# Recognition of the thioesterase FadM by a minibinder

On the acyl-CoA thioesterase FadM from Chitinophagaceae, a 64-residue minibinder covers the exposed edge of a β-strand and neighboring stretches from both ends of the chain. All structures and binding effects described here are computed, and none is measured.

Target sequence: MSRVKLHIPADLPFYTQIPVRIEDINYGGHLGHDALVSILQEARLHFLQKLDCSELDACGTGLIMGYLSVVYLQEGHYGDQLRIGIGVSEIQRSTVELCYAVSVTRSGNHVPLAEAITGLVCFDYARRKVQAVPSTLRNRLQPYLIAGNQSKLDFS

Starting binder: GYNYVLIVPSEDGDPSKFVIVVYDEDDGKLYFYVYNGDDVTVYEYTPDEDDTLSDLIDEALEKL

Modelled complex:
Amino acid sequence: MSRVKLHIPADLPFYTQIPVRIEDINYGGHLGHDALVSILQEARLHFLQKLDCSELDACGTGLIMGYLSVVYLQEGHYGDQLRIGIGVSEIQRSTVELCYAVSVTRSGNHVPLAEAITGLVCFDYARRKVQAVPSTLRNRLQPYLIAGNQSKLDFS
Amino acid sequence: GYNYVLIVPSEDGDPSKFVIVVYDEDDGKLYFYVYNGDDVTVYEYTPDEDDTLSDLIDEALEKL
């Protein structure tokens, strides 16, 4: 059986918690795929706040999504308190790549729910142009860099 | 069913232009849903072991 893997490390340098709310539940009774994307954005905002940054102002640059890659592992449920780990998998010339591990503890058992990668492009809103990752932002991200090949897909 | 989704917005900032890529676990293929306003075009792609995330992103952008 073919499944996609993103190869996210088990231990990540930043964690936050976000509850699954009733509006996040799809018609089938589970956490919706679209709702998970919104939850990842909220977790990203928590991470950026740790760096005194926002998506509109990250050390003088805006951040826009260049891509979002998600692997869904198990279903989320109403009442879950999601534990979301974030790390910086790569810093390119104009893009910061973040990886995410989403899990929950149920009856003392660790349950991985999803893994994700986003590419965040540094963007100058005033000039409407992509720009290089500012050196200040690059320096603030360094403590959160993780090792490994985070961009590799596996279609086994 | 599918367990993988990739979303790639257009580089020109038009919110009506984007690609959603899904992996179909039953046939082992990727399907690129290319949105341009109300229009959607679907492309089928069989991945190989050397494909990277960057390759898929580039392929999606070429279809926009």
């Amino acid at each position: 059986m073919s499944r996609v893997k993103l190869h996210i490390p088990a231990d990540l340098p930043f964690y936050t918690q976000i509850p699954v709310r009733i509006e996040d539940i799809n018609y089938g009774g589970h956490l919706g795929h679209d709702a998970l994307v919104s939850i990842l954005q909220e977790a990203r905002l928590h991470f950026l706040q740790k760096l005194d940054c926002s998506e509109l102002d990250a050390c003088g640059t805006g951040l826009i999504m260049g891509y979002l890659s998600v692997v869904y592992l198990q279903e989320g449920h109403y009442g879950d308190q999601l534990r979301i780990g974030i790390g910086v998998s790569e810093i390119q010339r104009s893009t910061v790549e973040l990886c995410y591990a989403v899990s929950v503890t149920r009856s003392g058992n660790h349950v991985p729910l999803a893994e994700a990668i986003t590419g965040l492009v540094c963007f100058d809103y005033a000039r409407r142009k992509v720009q290089a990752v500012p050196s200040t932002l690059r320096n603030r991200l360094q403590p959160y860099l993780i090792a490994g090949n985070q961009s590799k897909l596996d279609f086994s | 069913g599918y367990n993988y989704v990739l979303i790639v917005p257009s580089e020109d900032g038009d919110p009506s232009k984007f690609v959603i890529v899904v992996y179909d676990e039953d046939d082992g293929k990727l399907y690129f849903y290319v949105y341009n306003g109300d229009d959607v075009t679907v492309y089928e792609y069989t991945p190989d072991e050397d494909d990277t995330l960057s390759d898929l992103i580039d392929e999606a952008l070429e279809k926009l």

The binder's first strand pairs with that edge, making backbone hydrogen bonds from Asn3, Val5 and Ile7 to target Tyr72, Val70 and Leu68. Binder Tyr4 lies across target Val4, Ser69, Val70, Val71 and Leu153. Binder Tyr23 touches both ends of the target chain, while Leu53 and Ile57 of the binder's helix rest on target Tyr67.

Each mutant is made from, and compared with, the working design, meaning the best design up to that point. Residues belong to the binder unless assigned to the target.

## N3W + P9Q

Due to N3W + P9Q, the predicted interaction is undermined. Trp3 leans on target Tyr72 instead of Arg3, and that arginine also loses its contact with binder Tyr23 and its salt bridge to Glu25. Gln9 trades contact with target Met65 for a backbone hydrogen bond to target Gly66, which apparently does not compensate.

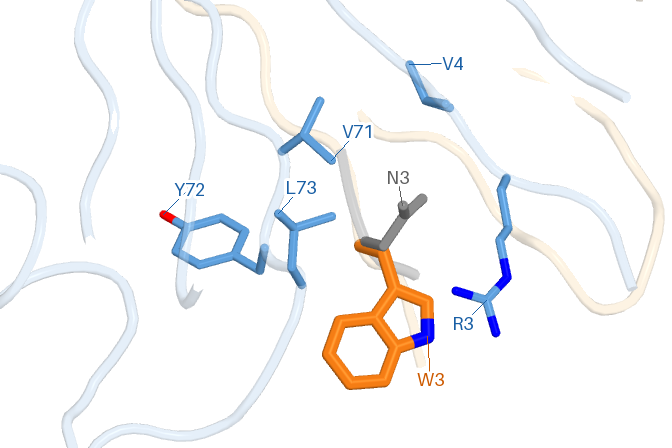
N3W beside target Arg3 and Tyr72, with the old side chain gray, the new one orange and target residues blue. In every panel, a dashed line is a polar contact in that particular model; only those that persist from model to model count as bonds in the text.

## E25Q + I57A

After E25Q + I57A, the binder is expected to hold the target far more loosely than the working design does. Neutral Gln25 gives up the loop's salt bridge to target Arg3, while Ala57 still reaches target Tyr67. Contacts with target Ser2, Leu153 and Phe155 lapse elsewhere, suggesting a wider shift that either substitution could cause.

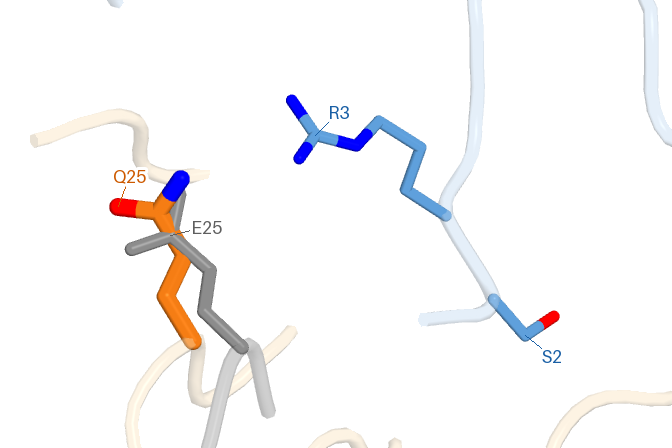
E25Q with target Ser2 and Arg3.

## N3Q + Y4M + I7M

The N3Q + Y4M + I7M mutant's modelled grip is much looser than before. Gln3 adds hydrogen bonds to the target backbone, but Met4 retains only target Val71 and Leu153 from the tyrosine's broad footprint. Met7 keeps its backbone bond to target Leu68 without packing against it. The lost packing plausibly outweighs the new bonds.

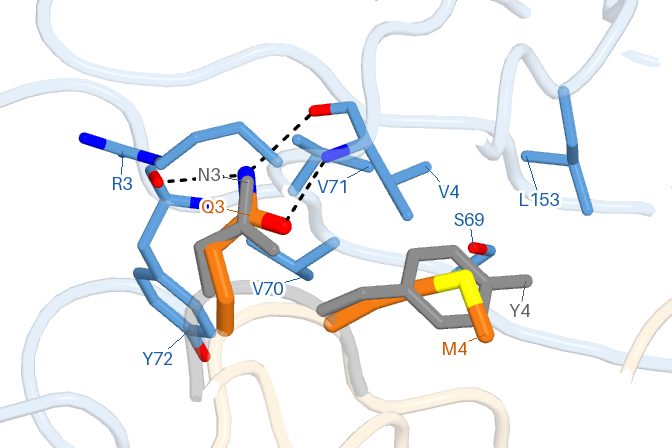
Y4M and N3Q among target Arg3, Val4, Ser69, Val71 and Tyr72.

## L6R + V8A

If L6R + V8A is tested, it is predicted to come out far behind the working design. Leu6 normally rests on target Ser69, and Val8 only grazes target Gly66 and Tyr67. The mutant cannot be placed reliably on the target, so its contacts are unknown. A long, charged side chain may fit poorly midway along the paired strand.

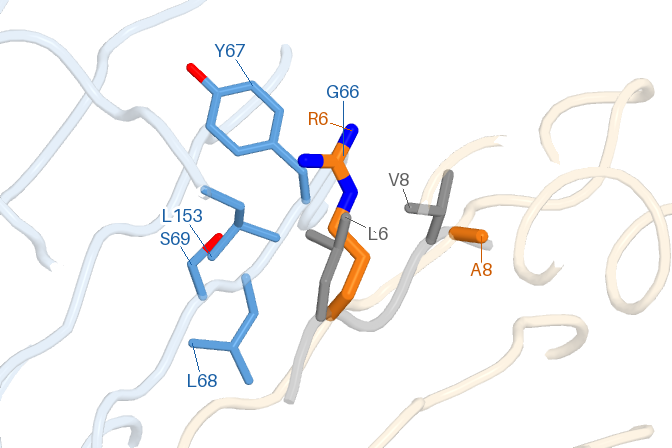
L6R and V8A near target Gly66, Tyr67 and Ser69.

## V8A + Y23F

Relative to the working design, V8A + Y23F is computed to bind much worse. On the second strand, Phe23 preserves the ring's packing but loses the hydrogen bond to target Ser2. Ala8 no longer brushes target Tyr67. These small contact changes do not readily explain so large a decline.

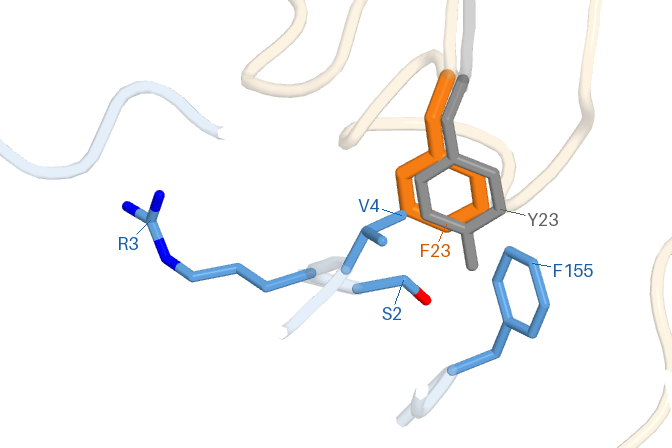
Y23F against target Ser2, Arg3, Val4 and Phe155.

## Y4S + Y23N

When introduced into this binder, Y4S + Y23N has essentially no effect on predicted binding, and the working design stays. Both small polar residues pack only against target Val4, although Asn23 also hydrogen-bonds to the backbone of target Ser2. The contacts leave it unclear why losing both rings costs so little.

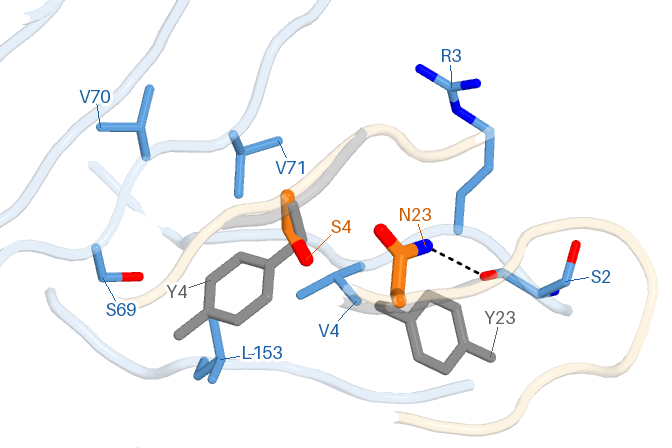
Y4S and Y23N with target Ser2, Val4, Ser69 and Val71.

## V5M + Y23F + E62D

With V5M + Y23F + E62D, the modelled interaction is reinforced, and this mutant becomes the working design. Met5 keeps valine's backbone bond to target Val70 and its contact with target Tyr72, whose ring may suit the longer, flexible side chain. Phe23 packs as tyrosine does, minus the hydrogen bond, and helix position 62 has no lasting target contact either way.

No single substitution can be credited. The presence of Phe23 here does suggest that Ala8 is the liability in V8A + Y23F.

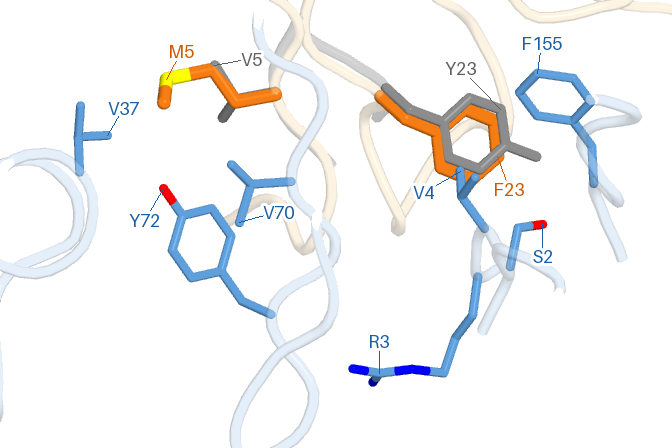
Y23F and V5M with target Ser2, Val70, Tyr72 and Phe155.

## N3E + L30Y

After N3E + L30Y, the binder is predicted to hold on more loosely than the working design. Glu3 exchanges asparagine's hydrogen bond to the backbone of target Val4 for one to target His33, which binder Tyr2 abandons. On the third strand, Tyr30 keeps target Phe155 and adds target Val4. The rearrangement around the histidine may cost more than the new packing returns.

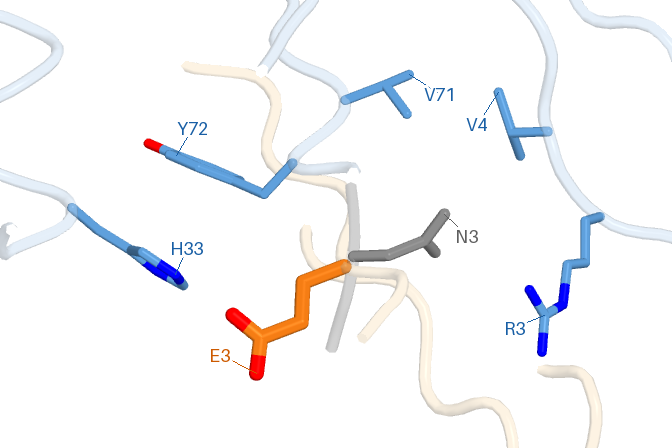
N3E near target Val4, His33 and Tyr72.

## F23Y + L53K

The computed grip of F23Y + L53K is far looser than before. Tyr23 touches the same residues as phenylalanine. Lys53 leaves target Ser69 and gains, among other contacts, a salt bridge to target Glu97 and a backbone bond to target Ser151. Stripping water from a charge beside target Tyr67 and Ile117 may cost more than those bonds repay.

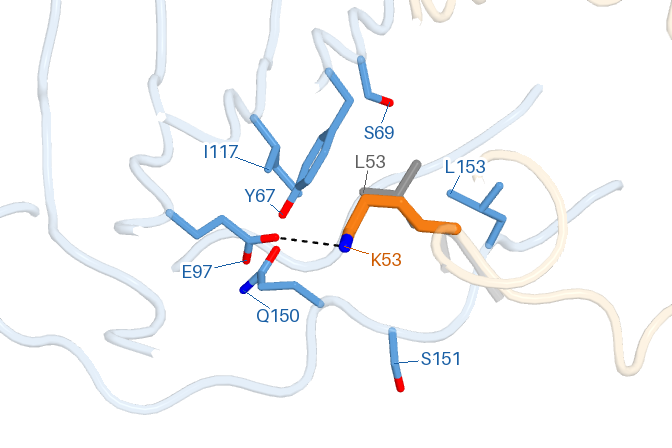
L53K among target Tyr67, Ser69, Glu97, Ile117 and Ser151.

## L6Q + F23R + E49D

In a test, L6Q + F23R + E49D would be expected to fall far behind the working design. Polar side chains replace Leu6, next to target Ser69, and Phe23, between the target's chain ends. Loop residue Glu49 has no stable contact to lose. No dependable binding geometry emerges, as with L6R + V8A, which casts suspicion on position 6 without isolating it.

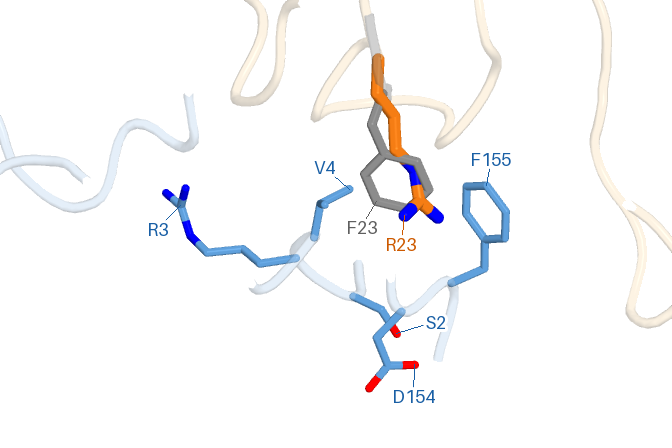
F23R with target Ser2, Arg3, Val4 and Phe155.

## F23Y + E25D

Relative to the working design, F23Y + E25D is predicted to bind about the same, and it is not adopted. Tyr23 holds target Val4 and Phe155 but releases target Ser2 and Arg3. The shorter Asp25 merely skims target Met1 and Arg3, losing the salt bridge and a backbone bond to target Ser2. Those links appear dispensable here.

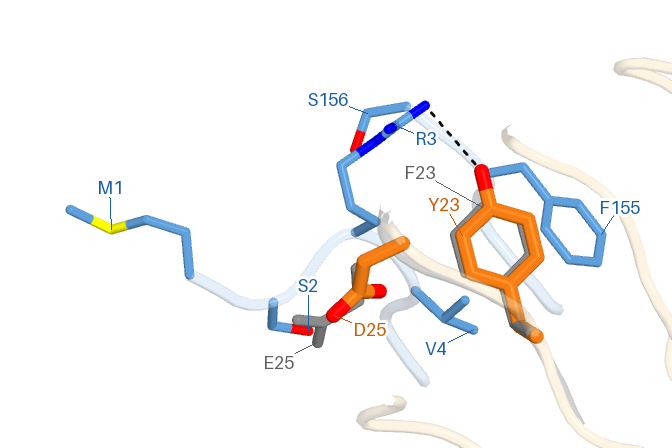
F23Y and E25D beside target Met1, Ser2, Arg3 and Phe155.

## N3D + L56V

Introducing N3D + L56V impairs modelled binding. Asp3 forms a salt bridge with target Arg3 but lacks asparagine's hydrogen bond to the backbone of target Val4. Unlike an amide, a carboxylate has no hydrogen to donate. In the helix, the shorter Val56 scarcely reaches target Leu153. Either loss could contribute.

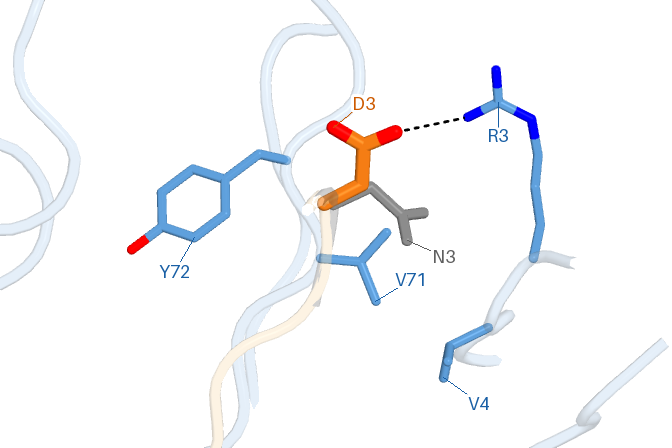
N3D with target Arg3, Val4 and Tyr72.

## N3D + E25D

Due to N3D + E25D, the computed interaction is weakened. Asp3 again lacks the bond to target Val4, and Asp25 replaces the salt bridge to target Arg3 with packing and a backbone hydrogen bond. Since E25D is tolerated alongside F23Y, Asp3 is the likelier cause.

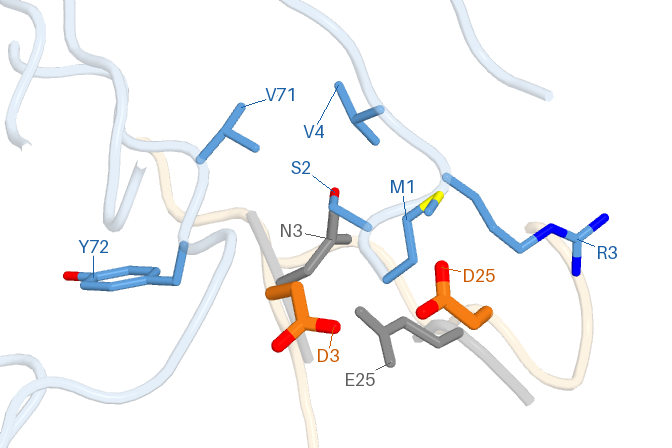
N3D and E25D near target Ser2, Arg3, Val4 and Tyr72.

## Y4L + I7V

After Y4L + I7V, the binder is expected to hold on much more loosely than the working design. Val7 preserves the backbone bond to target Leu68. Leu4 cannot hydrogen-bond to target Ser69 and makes only glancing contact where the ring lies snugly, while Met5 slips off target Tyr72. A branched aliphatic group seems a poor stand-in for this tyrosine.

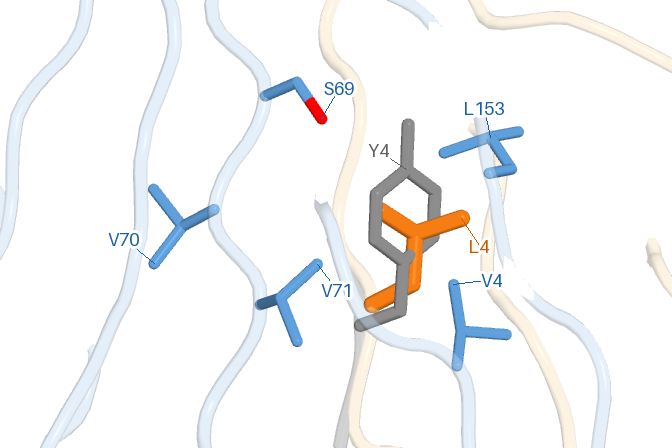
Y4L over target Val4, Ser69, Val70 and Val71.

## Y4L + E25I

The Y4L + E25I mutant's predicted grip is far looser than before. Leu4 packs only against target Val4. Ile25 touches target Ser2 but forfeits glutamate's backbone bond and salt bridge. A similar decline with a different partner substitution strengthens the case against Leu4.

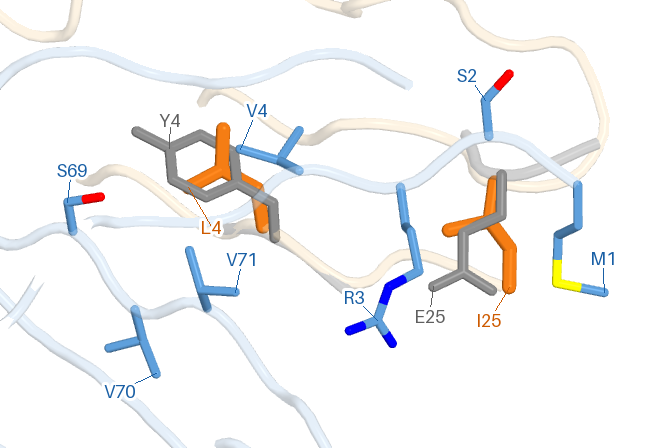
Y4L and E25I with target Ser2, Arg3, Val4 and Ser69.

## G13F + V22L

If G13F + V22L is tested, it is expected to come out ahead, so it becomes the working design. Where Gly13 has no lasting contact, Phe13 reaches from its loop onto target Ile64, Val121 and Phe123. Position 22, on the second strand, stays off the interface. Covering a new hydrophobic patch probably explains the gain, though Leu22 may help indirectly. The gain comes even though Asn3 loses its bond to target Val4.

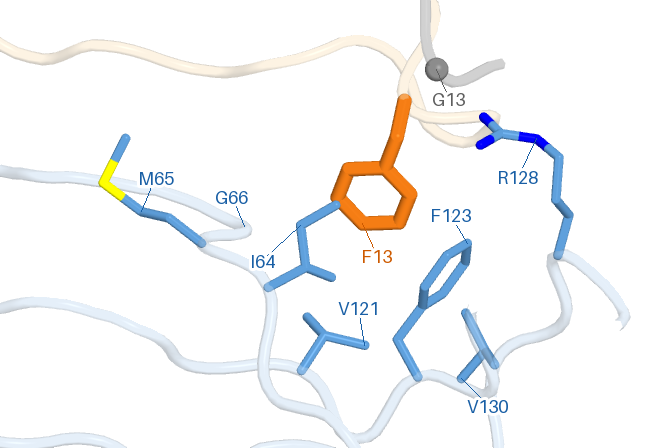
G13F beside target Ile64, Val121 and Phe123.

## N3V + E25F + P47K

Relative to the working design, N3V + E25F + P47K is modelled to bind far worse. Val3 keeps the backbone bond to target Tyr72, and loop residue Lys47 still meets target Phe155. Phe25 loses the backbone bond to target Ser2 and spreads over target Ser2, Arg3 and Val4, while Phe23 lets go of the serine and arginine. The two rings may compete for one surface.

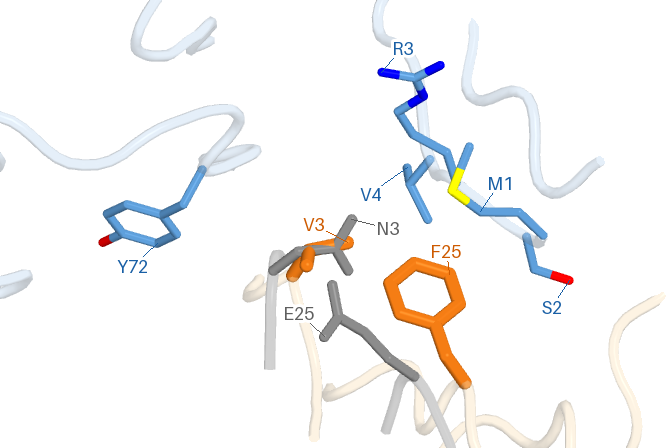
N3V and E25F near target Ser2, Arg3, Val4 and Tyr72.

## P9N + E25T

When introduced into this binder, P9N + E25T improves predicted binding, and both substitutions join the working design. Pro9 simply rests on target Gly66, whereas Asn9 makes a backbone hydrogen bond to it and a side-chain bond to the backbone of target Met65. Replacing proline frees a backbone NH, and the extended pairing plausibly outweighs Thr25's retreat from target Met1 and Ser2. Gln9 makes the same backbone bond in N3W + P9Q, but lacks the side-chain bond and has Trp3 for company.

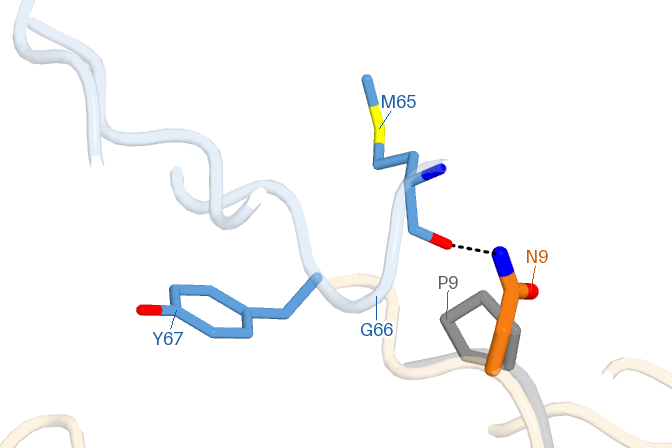
P9N along target Met65, Gly66 and Tyr67.

## Y4I + L30T

Due to Y4I + L30T, the modelled interaction is severely undermined. Ile4 keeps only target Val4 and Val71, losing the hydrogen bond to target Ser69. Thr30 gives up leucine's contact with target Phe155. Thinner packing at both sites is the likely cause.

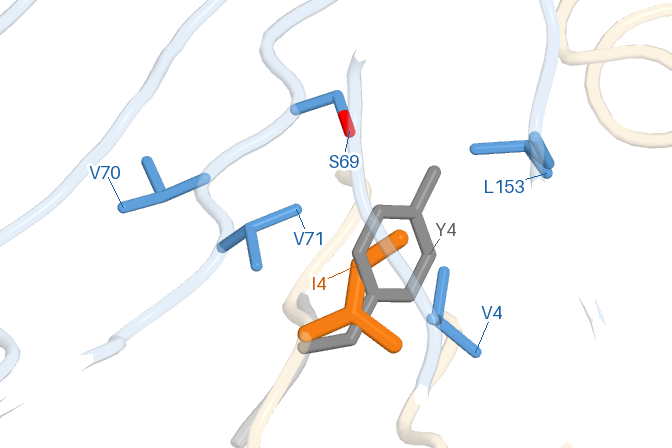
Y4I among target Val4, Ser69, Val71 and Leu153.

## The resulting design

The best design overall carries V5M + P9N + G13F + V22L + Y23F + E25T + E62D. It is predicted to bind far better than the starting binder, and its interface is modelled with confidence.

Final binder: GYNYMLIVNSEDFDPSKFVIVLFDTDDGKLYFYVYNGDDVTVYEYTPDEDDTLSDLIDEALDKL

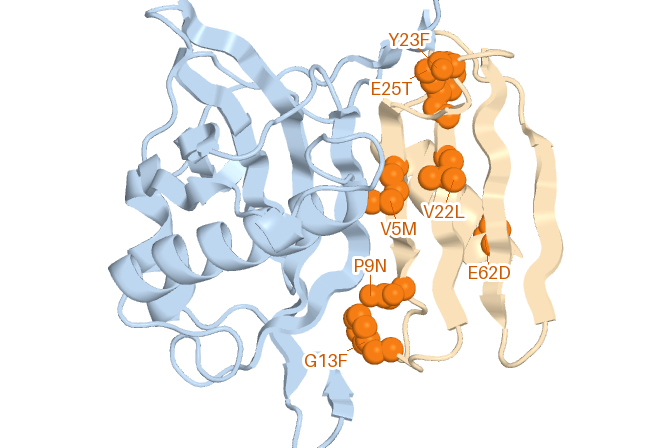
The final complex, with the target pale blue, the binder pale orange and side chains that differ from the start as orange spheres.

## What FadM asks of a binder

The predictions favor a binder strand that pairs through positions 3, 5, 7 and 9 with target Tyr72, Val70, Leu68 and Gly66. Side-chain preferences are inferences, because every mutant combines substitutions. The favored strand has asparagine at 3 and 9, methionine at 5, and hydrophobic Leu6, Ile7 and Val8. Tyrosine at 4 supplies broad packing and a hydrogen bond, although serine is tolerated there together with Asn23.

Around the strand, the models favor nonpolar contacts: Phe13 on target Ile64, Val121 and Phe123, Phe23 between the chain ends, Leu30 and Pro47 on target Phe155, and helix residues Leu53, Leu56 and Ile57 across target Tyr67, Ile117 and Leu153. Position 25 can do without its salt bridge, accepting aspartate or threonine in some combinations, though mutants with glutamine, isoleucine or phenylalanine there fare badly.

The predictions argue against methionine, leucine or isoleucine at 4, polar or charged residues at 6, alanine at 8, lysine at 53, and any of the tried replacements for Asn3. A new salt bridge or hydrogen bond is not expected to be enough by itself when it displaces existing contacts.